# Mutating a nanobody against a Bacillota ABM domain-containing protein

The target is an ABM domain-containing protein from Bacillota.

Target sequence: MFVRVVTFKSKEGKEERVRKLGRETLVPINKEAGSVQVYFLEPHADNDSFGVVSVWKEHETLETMKNSERYRALIQGLAPLVGSLTDTVYVSE

Starting nanobody, numbered sequentially like the target: QLQLVESGGGLVQAGGSMRLSCAASRNIFSYTVGWHRQAPGKQRELVAKIIFFNPTYADSVKGRFTISRDNTKNTVYLQMNSLKVEDTAVYYCAAYEANTDEYYWGQGTQVTVSS

This is the structural model for those sequences.
Amino acid sequence: MFVRVVTFKSKEGKEERVRKLGRETLVPINKEAGSVQVYFLEPHADNDSFGVVSVWKEHETLETMKNSERYRALIQGLAPLVGSLTDTVYVSE
Amino acid sequence: QLQLVESGGGLVQAGGSMRLSCAASRNIFSYTVGWHRQAPGKQRELVAKIIFFNPTYADSVKGRFTISRDNTKNTVYLQMNSLKVEDTAVYYCAAYEANTDEYYWGQGTQVTVSS
């Protein structure tokens, strides 16, 4: 299994826009692209990051999603809302 | 105002390599940053762009060019390998912010590939 962990810090005052985007768009786009499991992560404390954790059977399926026009448009809409982002892929048994 | 300064251009032999740099005057993390090129008498065309760490390439450069960024230096790079004469152009750095629909352009750097 491949596990993609994305974290991002909302800009001040953009938290509700980020929350809505996460629940309404980020989760569905991963599920529709063939992710086995997707979690939208909300911060526990005010200074914590948001995130998306997605699980994929095949790395190629994840890369196909990342190269789609729909995904590229979505991350263009996310970019002005966040001040930092990390994106790491892990292998899990 | 955001200012972009390209560097790294010059003359290179076909099959060679070159790296372009685009230095920004302030933080450009939230921008889509890309390289465009314009050959004489032709329209400016997208070569590569990057948002966060997600790159996009024109078909003509896939597998040969790599775009990357160093956010600690507010700099975006274009590594160009296996250069061809048809890659000869002025290369422009551009930054785009979707929220304001604003484009910022550098002055360009010449890349000349000789056979």

All structures and binding outcomes here are computational predictions, not measurements.

## Round 1: p.Phe52Tyr

The nanobody's CDR2 mutation p.Phe52Tyr reduces predicted binding, so the starting design remains the current lead. Tyrosine adds a hydroxyl to the aromatic ring, but neither version is placed reliably on the target, and contacts cannot explain the difference.

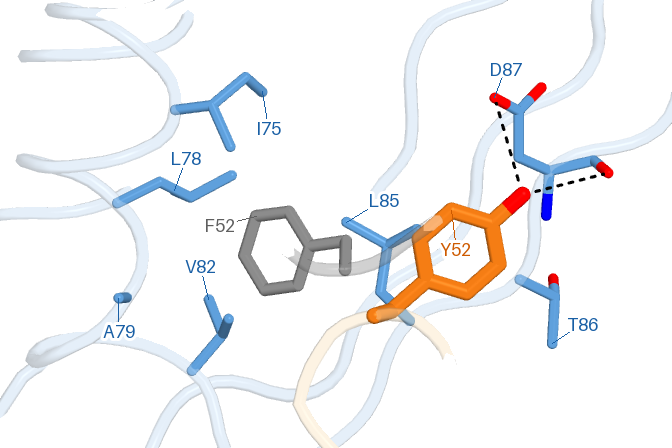
The p.Phe52Tyr site, with the old side chain gray, the new one orange, and target residues including Ile75, Ala79 and Leu85 blue. These views use one predicted model apiece and draw its polar contacts as dashes; only those that persist from model to model count as bonds in the text.

## Round 2: p.Asn99Glu

With p.Asn99Glu in CDR3, predicted binding is improved, and this variant becomes the current lead. A previously uncertain complex is now well defined: Glu99 forms a salt bridge with target Arg17 and rests against target Pro80. Pairing a negative charge with that arginine probably helps anchor the loop.

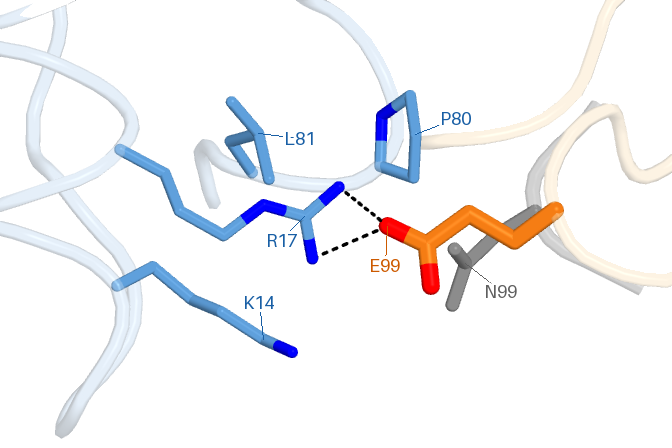
The p.Asn99Glu site with target Lys14, Arg17, Pro80 and Leu81.

## Round 3: p.Pro55Leu

The CDR2 variant p.Pro55Leu scores far below the current lead. Pro55 only grazes target Arg72, yet with leucine the binding position becomes uncertain. So light a contact hardly explains the loss; proline's restricted backbone may instead hold the loop in shape.

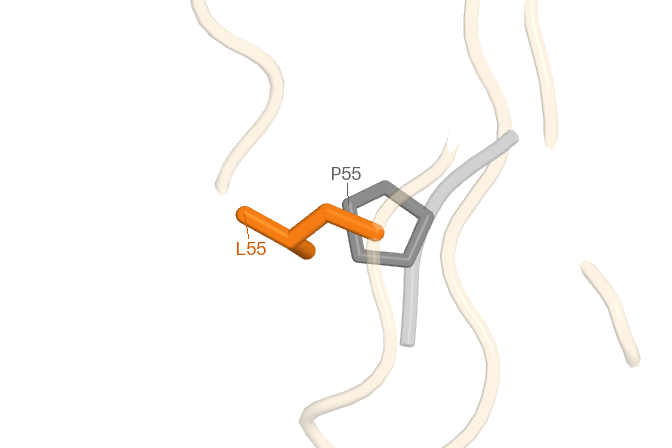
The p.Pro55Leu site, with no target residue near enough to be drawn.

## Round 4: p.Ile51Glu

Also in CDR2, p.Ile51Glu is predicted to diminish binding greatly. Ile51 lies against Ile75, Gln76 and Ala79 on a target helix, whereas the glutamate variant has no dependable placement. Burying a charge on this largely nonpolar surface is probably costly.

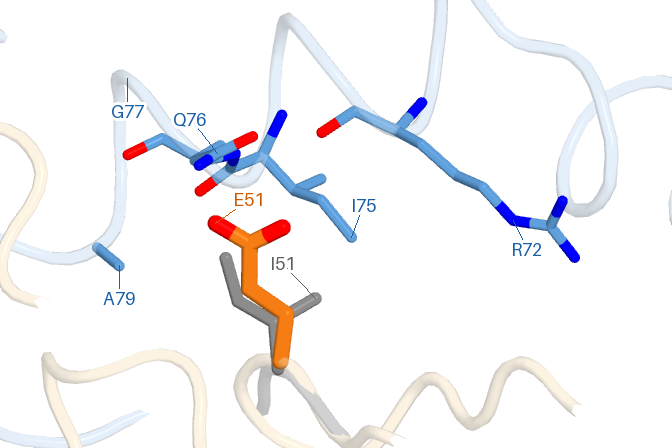
The p.Ile51Glu variant laid onto the current lead's pose, near target Arg72, Ile75, Gln76 and Ala79.

## Round 5: p.Thr32His

Predicted binding is reduced by p.Thr32His in CDR1. Thr32 makes only glancing contact with target Gln76, and the histidine variant cannot be positioned with confidence. A bulky ring may fit poorly this close to the helix.

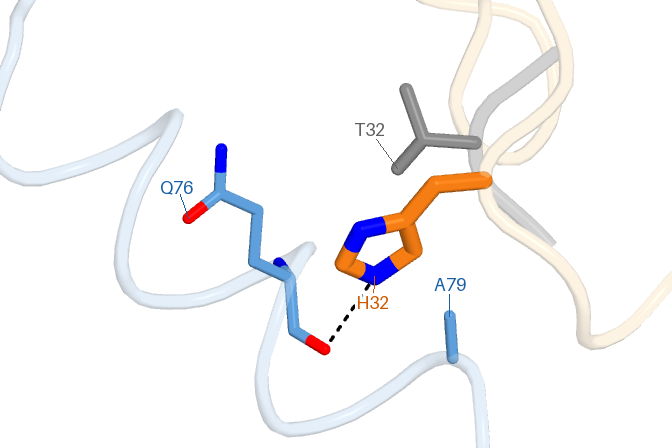
The p.Thr32His site with target Gln76 and Ala79.

## Round 6: p.Phe29His

The CDR1 mutation p.Phe29His scores below the current lead. Phe29 covers target Val82, Gly83, Ser84 and Leu85, where a loop runs into a strand. With histidine the complex is poorly defined, suggesting that a smaller, more polar ring covers this patch less well.

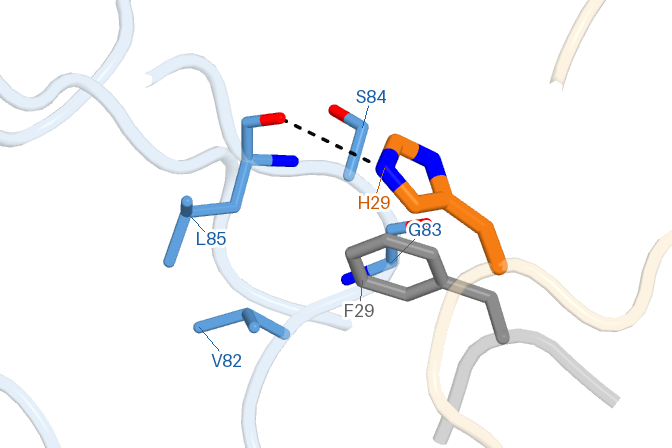
The p.Phe29His site with target Val82, Gly83, Ser84 and Leu85.

## Round 7: p.Glu99Lys

Reversing a CDR3 charge with p.Glu99Lys sharply reduces predicted binding. Glu99 pairs with target Arg17 and touches target Pro80, while lysine leaves the docking uncertain. Repulsion from the arginine is a likely cause, consistent with glutamate outscoring neutral asparagine earlier.

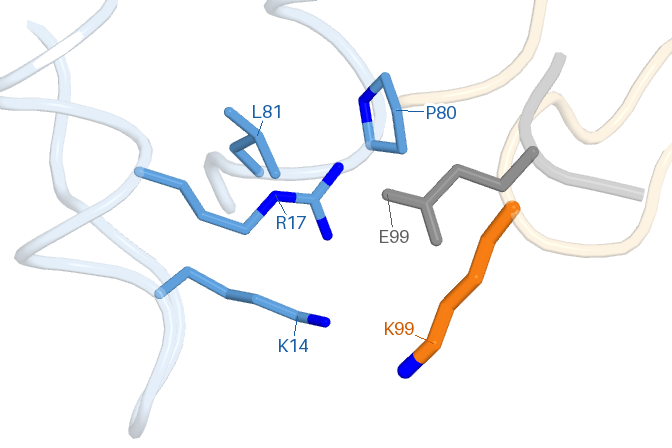
The p.Glu99Lys variant laid onto the current lead's pose, near target Lys14, Arg17 and Pro80.

## Round 8: p.Phe52Pro

With p.Phe52Pro in CDR2, the design scores far below the current lead. Phe52 sits against a hydrophobic patch formed by target Ile75, Leu78, Ala79, Val82 and Leu85. The proline variant lacks a clear binding position, perhaps because it covers less of the patch and constrains the backbone.

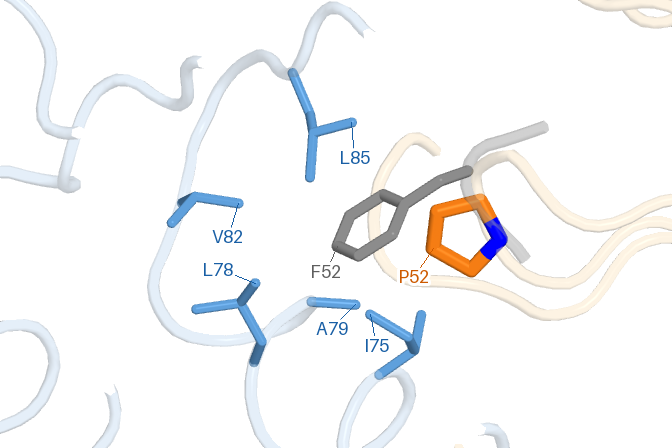
The p.Phe52Pro site with target Ile75, Leu78, Ala79, Val82 and Leu85.

## Round 9: p.Thr56Trp

The CDR2 mutation p.Thr56Trp is predicted to boost binding and joins Glu99 in the current lead. Tryptophan gives up threonine's hydrogen bond to target Arg72 but still lies against that residue, and broad aromatic rings often suit arginine. Elsewhere, nanobody Asn54 gains a hydrogen bond to Arg72 and nanobody Tyr96 meets target Gln76, so part of the benefit may be indirect.

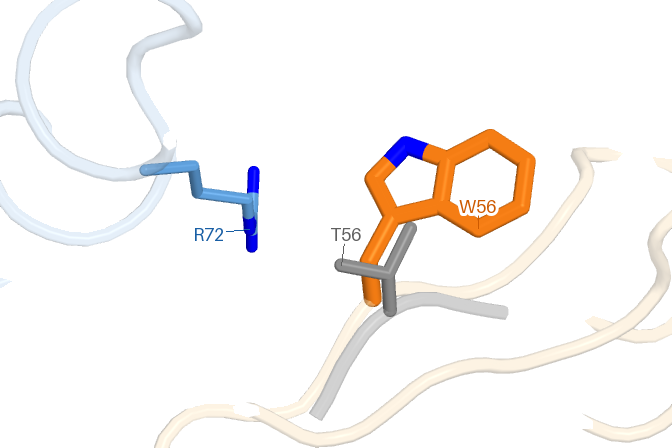
The p.Thr56Trp site with target Arg72.

## Round 10: p.Thr32Glu and p.Phe52His

Together, p.Thr32Glu in CDR1 and p.Phe52His in CDR2 greatly reduce predicted binding. A charge replaces the threonine that brushes target Gln76, and a polar ring replaces phenylalanine on the hydrophobic patch. No reliable complex emerges, and either mutation could be responsible.

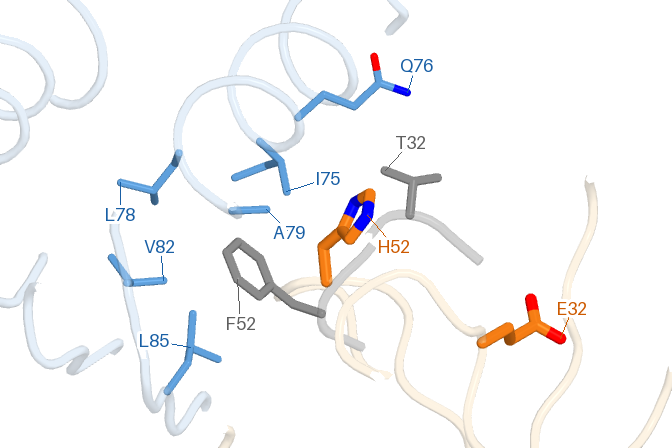
The p.Thr32Glu and p.Phe52His sites with target residues including Ile75, Gln76, Ala79 and Leu85.

## Round 11: p.Ser30His

In CDR1, p.Ser30His diminishes predicted binding. Ser30 hydrogen-bonds to target Lys11 and to the backbone of target Ala79 and Val82; histidine merely leans on Ala79. The bond from nanobody Asn54 to target Arg72 also disappears. Serine's small hydroxyl seems to reach partners that the ring cannot.

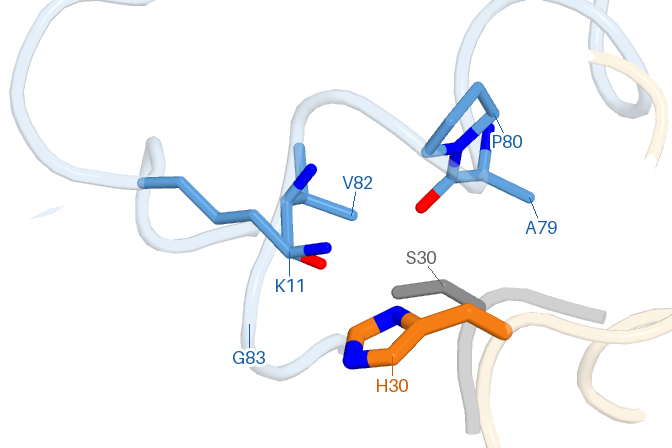
The p.Ser30His site with target Lys11, Ala79, Pro80, Val82 and Gly83.

## Round 12: p.Ile51Phe and p.Phe52Met

The CDR2 pair p.Ile51Phe and p.Phe52Met scores far below the current lead. Beforehand, Ile51 contacts target Arg72, Ile75 and Gln76, and Phe52 occupies the hydrophobic patch; afterwards, the placement is doubtful. Both replacements are nonpolar, so shape probably matters too, though their effects cannot be separated.

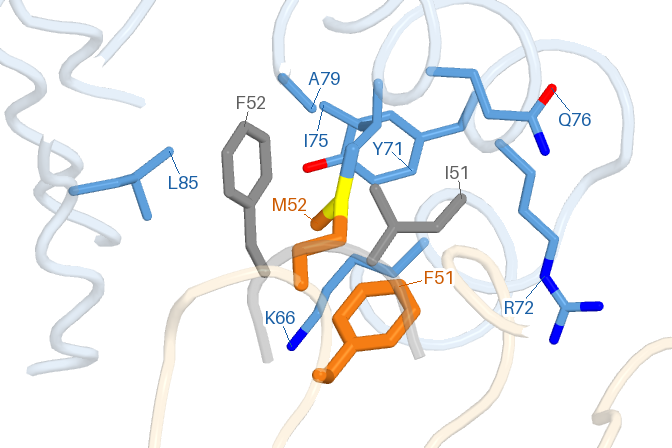
The p.Ile51Phe and p.Phe52Met sites with target residues including Arg72, Ile75, Gln76 and Leu85.

## Round 13: p.Phe52Lys and p.Ala98Met

Predicted binding falls steeply when p.Phe52Lys in CDR2 accompanies p.Ala98Met in CDR3. Lysine brings charge to a position facing the hydrophobic patch, while methionine adds bulk where Ala98 just reaches target Gln76. Either could account for the ill-defined complex that results.

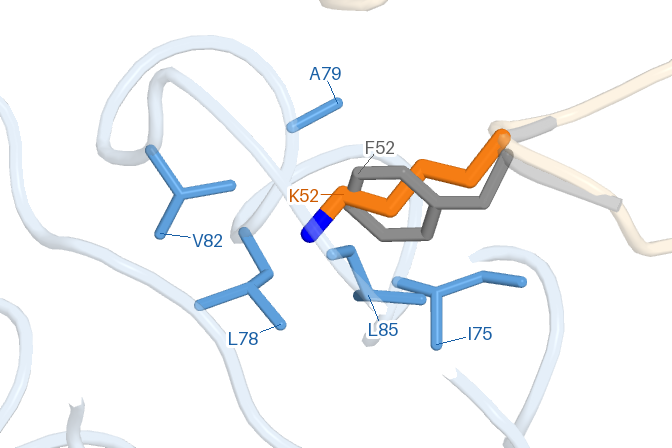
The p.Phe52Lys site, with the variant laid onto the current lead's pose, near target Ile75, Ala79 and Leu85.

## Round 14: p.Phe52Leu

On its own, p.Phe52Leu in CDR2 improves predicted binding and is carried forward. Phenylalanine spans the hydrophobic patch, whereas leucine keeps only the contact with target Ala79, and nanobody Phe29 loses touch with target Val82. These contacts do not explain the gain. Leucine may simply fit with less strain while remaining nonpolar.

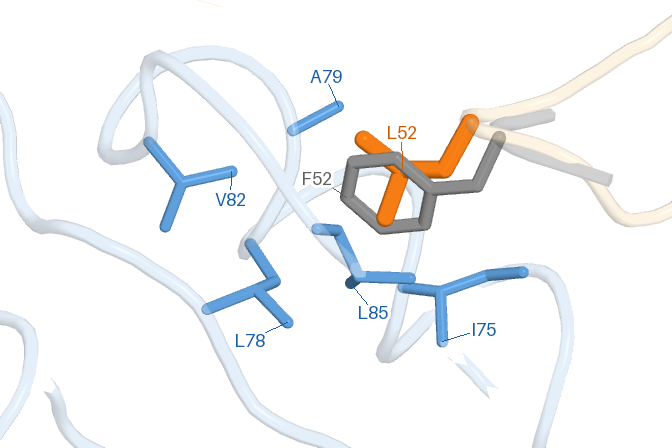
The p.Phe52Leu site with target Ile75, Leu78, Ala79, Val82 and Leu85.

## Round 15: p.Ser30Trp

The CDR1 mutation p.Ser30Trp is predicted to diminish binding severely. Tryptophan presses against target Lys11, Ala79 and Pro80, but serine's hydrogen bonds to Lys11 and the target backbone are gone. As with histidine, bulk appears a poor substitute for a well-placed hydroxyl.

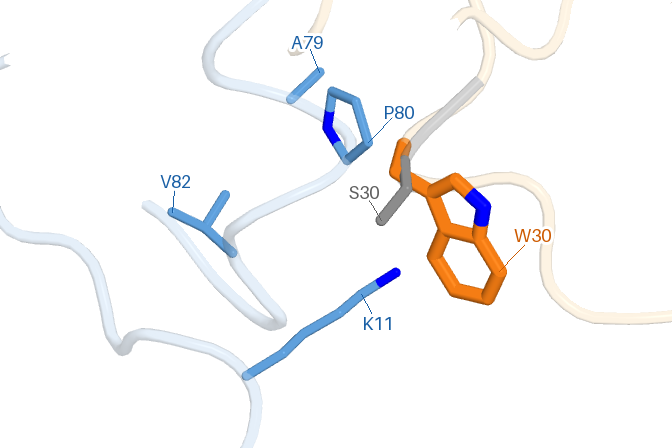
The p.Ser30Trp site with target Lys11, Ala79, Pro80 and Val82.

## Round 16: p.Leu52Val and p.Tyr96Phe

Combining p.Leu52Val in CDR2 with p.Tyr96Phe in CDR3 leaves predicted binding greatly reduced. Val52 touches target Leu85 as well as Ala79, and nanobody Phe29 regains target Val82. However, Phe96 scarcely reaches target Gln76, against which tyrosine rests, and nanobody Ser30 loses its hydrogen bonds. That loss may outweigh the added packing, but it cannot be assigned to either mutation alone.

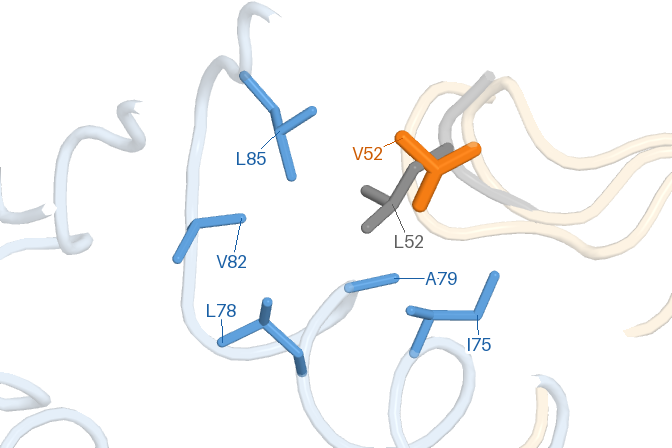
The p.Leu52Val site with target Ile75, Leu78, Ala79, Val82 and Leu85.

## Round 17: p.Phe53Trp and p.Glu97Asp

With p.Phe53Trp in CDR2 and p.Glu97Asp in CDR3, the variant scores above the current lead, and both are kept. Trp53 retains phenylalanine's contact with target Leu85 and adds a hydrogen bond to its backbone, plausibly through the indole NH. Neither acid at position 97 engages the target consistently, though nanobody Ala98 now settles against target Gln76. Either mutation, or both, may supply the gain.

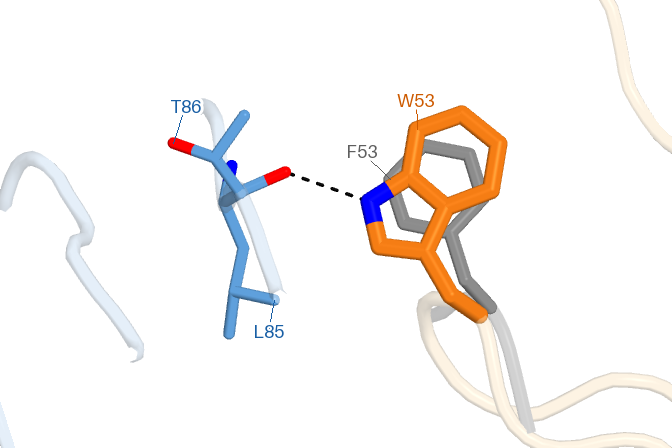
The p.Phe53Trp site with target Leu85 and Thr86.

## The best design and what the target wants

The best design carries p.Phe52Leu, p.Phe53Trp, p.Thr56Trp, p.Glu97Asp and p.Asn99Glu. It scores far above the start, with a confidently predicted interface.

Final nanobody: QLQLVESGGGLVQAGGSMRLSCAASRNIFSYTVGWHRQAPGKQRELVAKIILWNPWYADSVKGRFTISRDNTKNTVYLQMNSLKVEDTAVYYCAAYDAETDEYYWGQGTQVTVSS

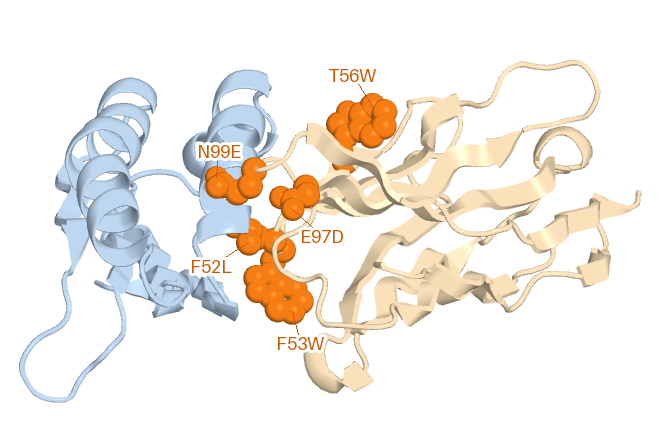
The whole final complex, with the target pale blue, the nanobody pale orange, and side chains that differ from the start as orange spheres.

The predictions favor a CDR2 with well-shaped nonpolar side chains: Ile51 and Leu52 against the target helix spanning Arg72 to Ala79, and Trp56 against target Arg72. Nanobody Asn54 and the Pro55 backbone also hydrogen-bond to that arginine. Trp53 appears to suit target Leu85, although it is tested only alongside Asp97.

In CDR1, they favor hydrophobic Phe29 over the target strand, small Ser30 bonding to target Lys11 and the nearby backbone, and compact Thr32, which hydrogen-bonds to target Gln76 in the final model. In CDR3, Tyr96 and Ala98 also meet Gln76, and the clearest preference is an acid at position 99, where glutamate ends up pairing with both target Lys14 and Arg17.

The predictions argue against a positive charge at nanobody position 99, an acid at 51, bulky rings at 30, histidine at 29 or 32, tyrosine or proline at 52, and leucine in place of Pro55. Overall, they favor matched shape, charge and hydrogen bonding over simply adding contact.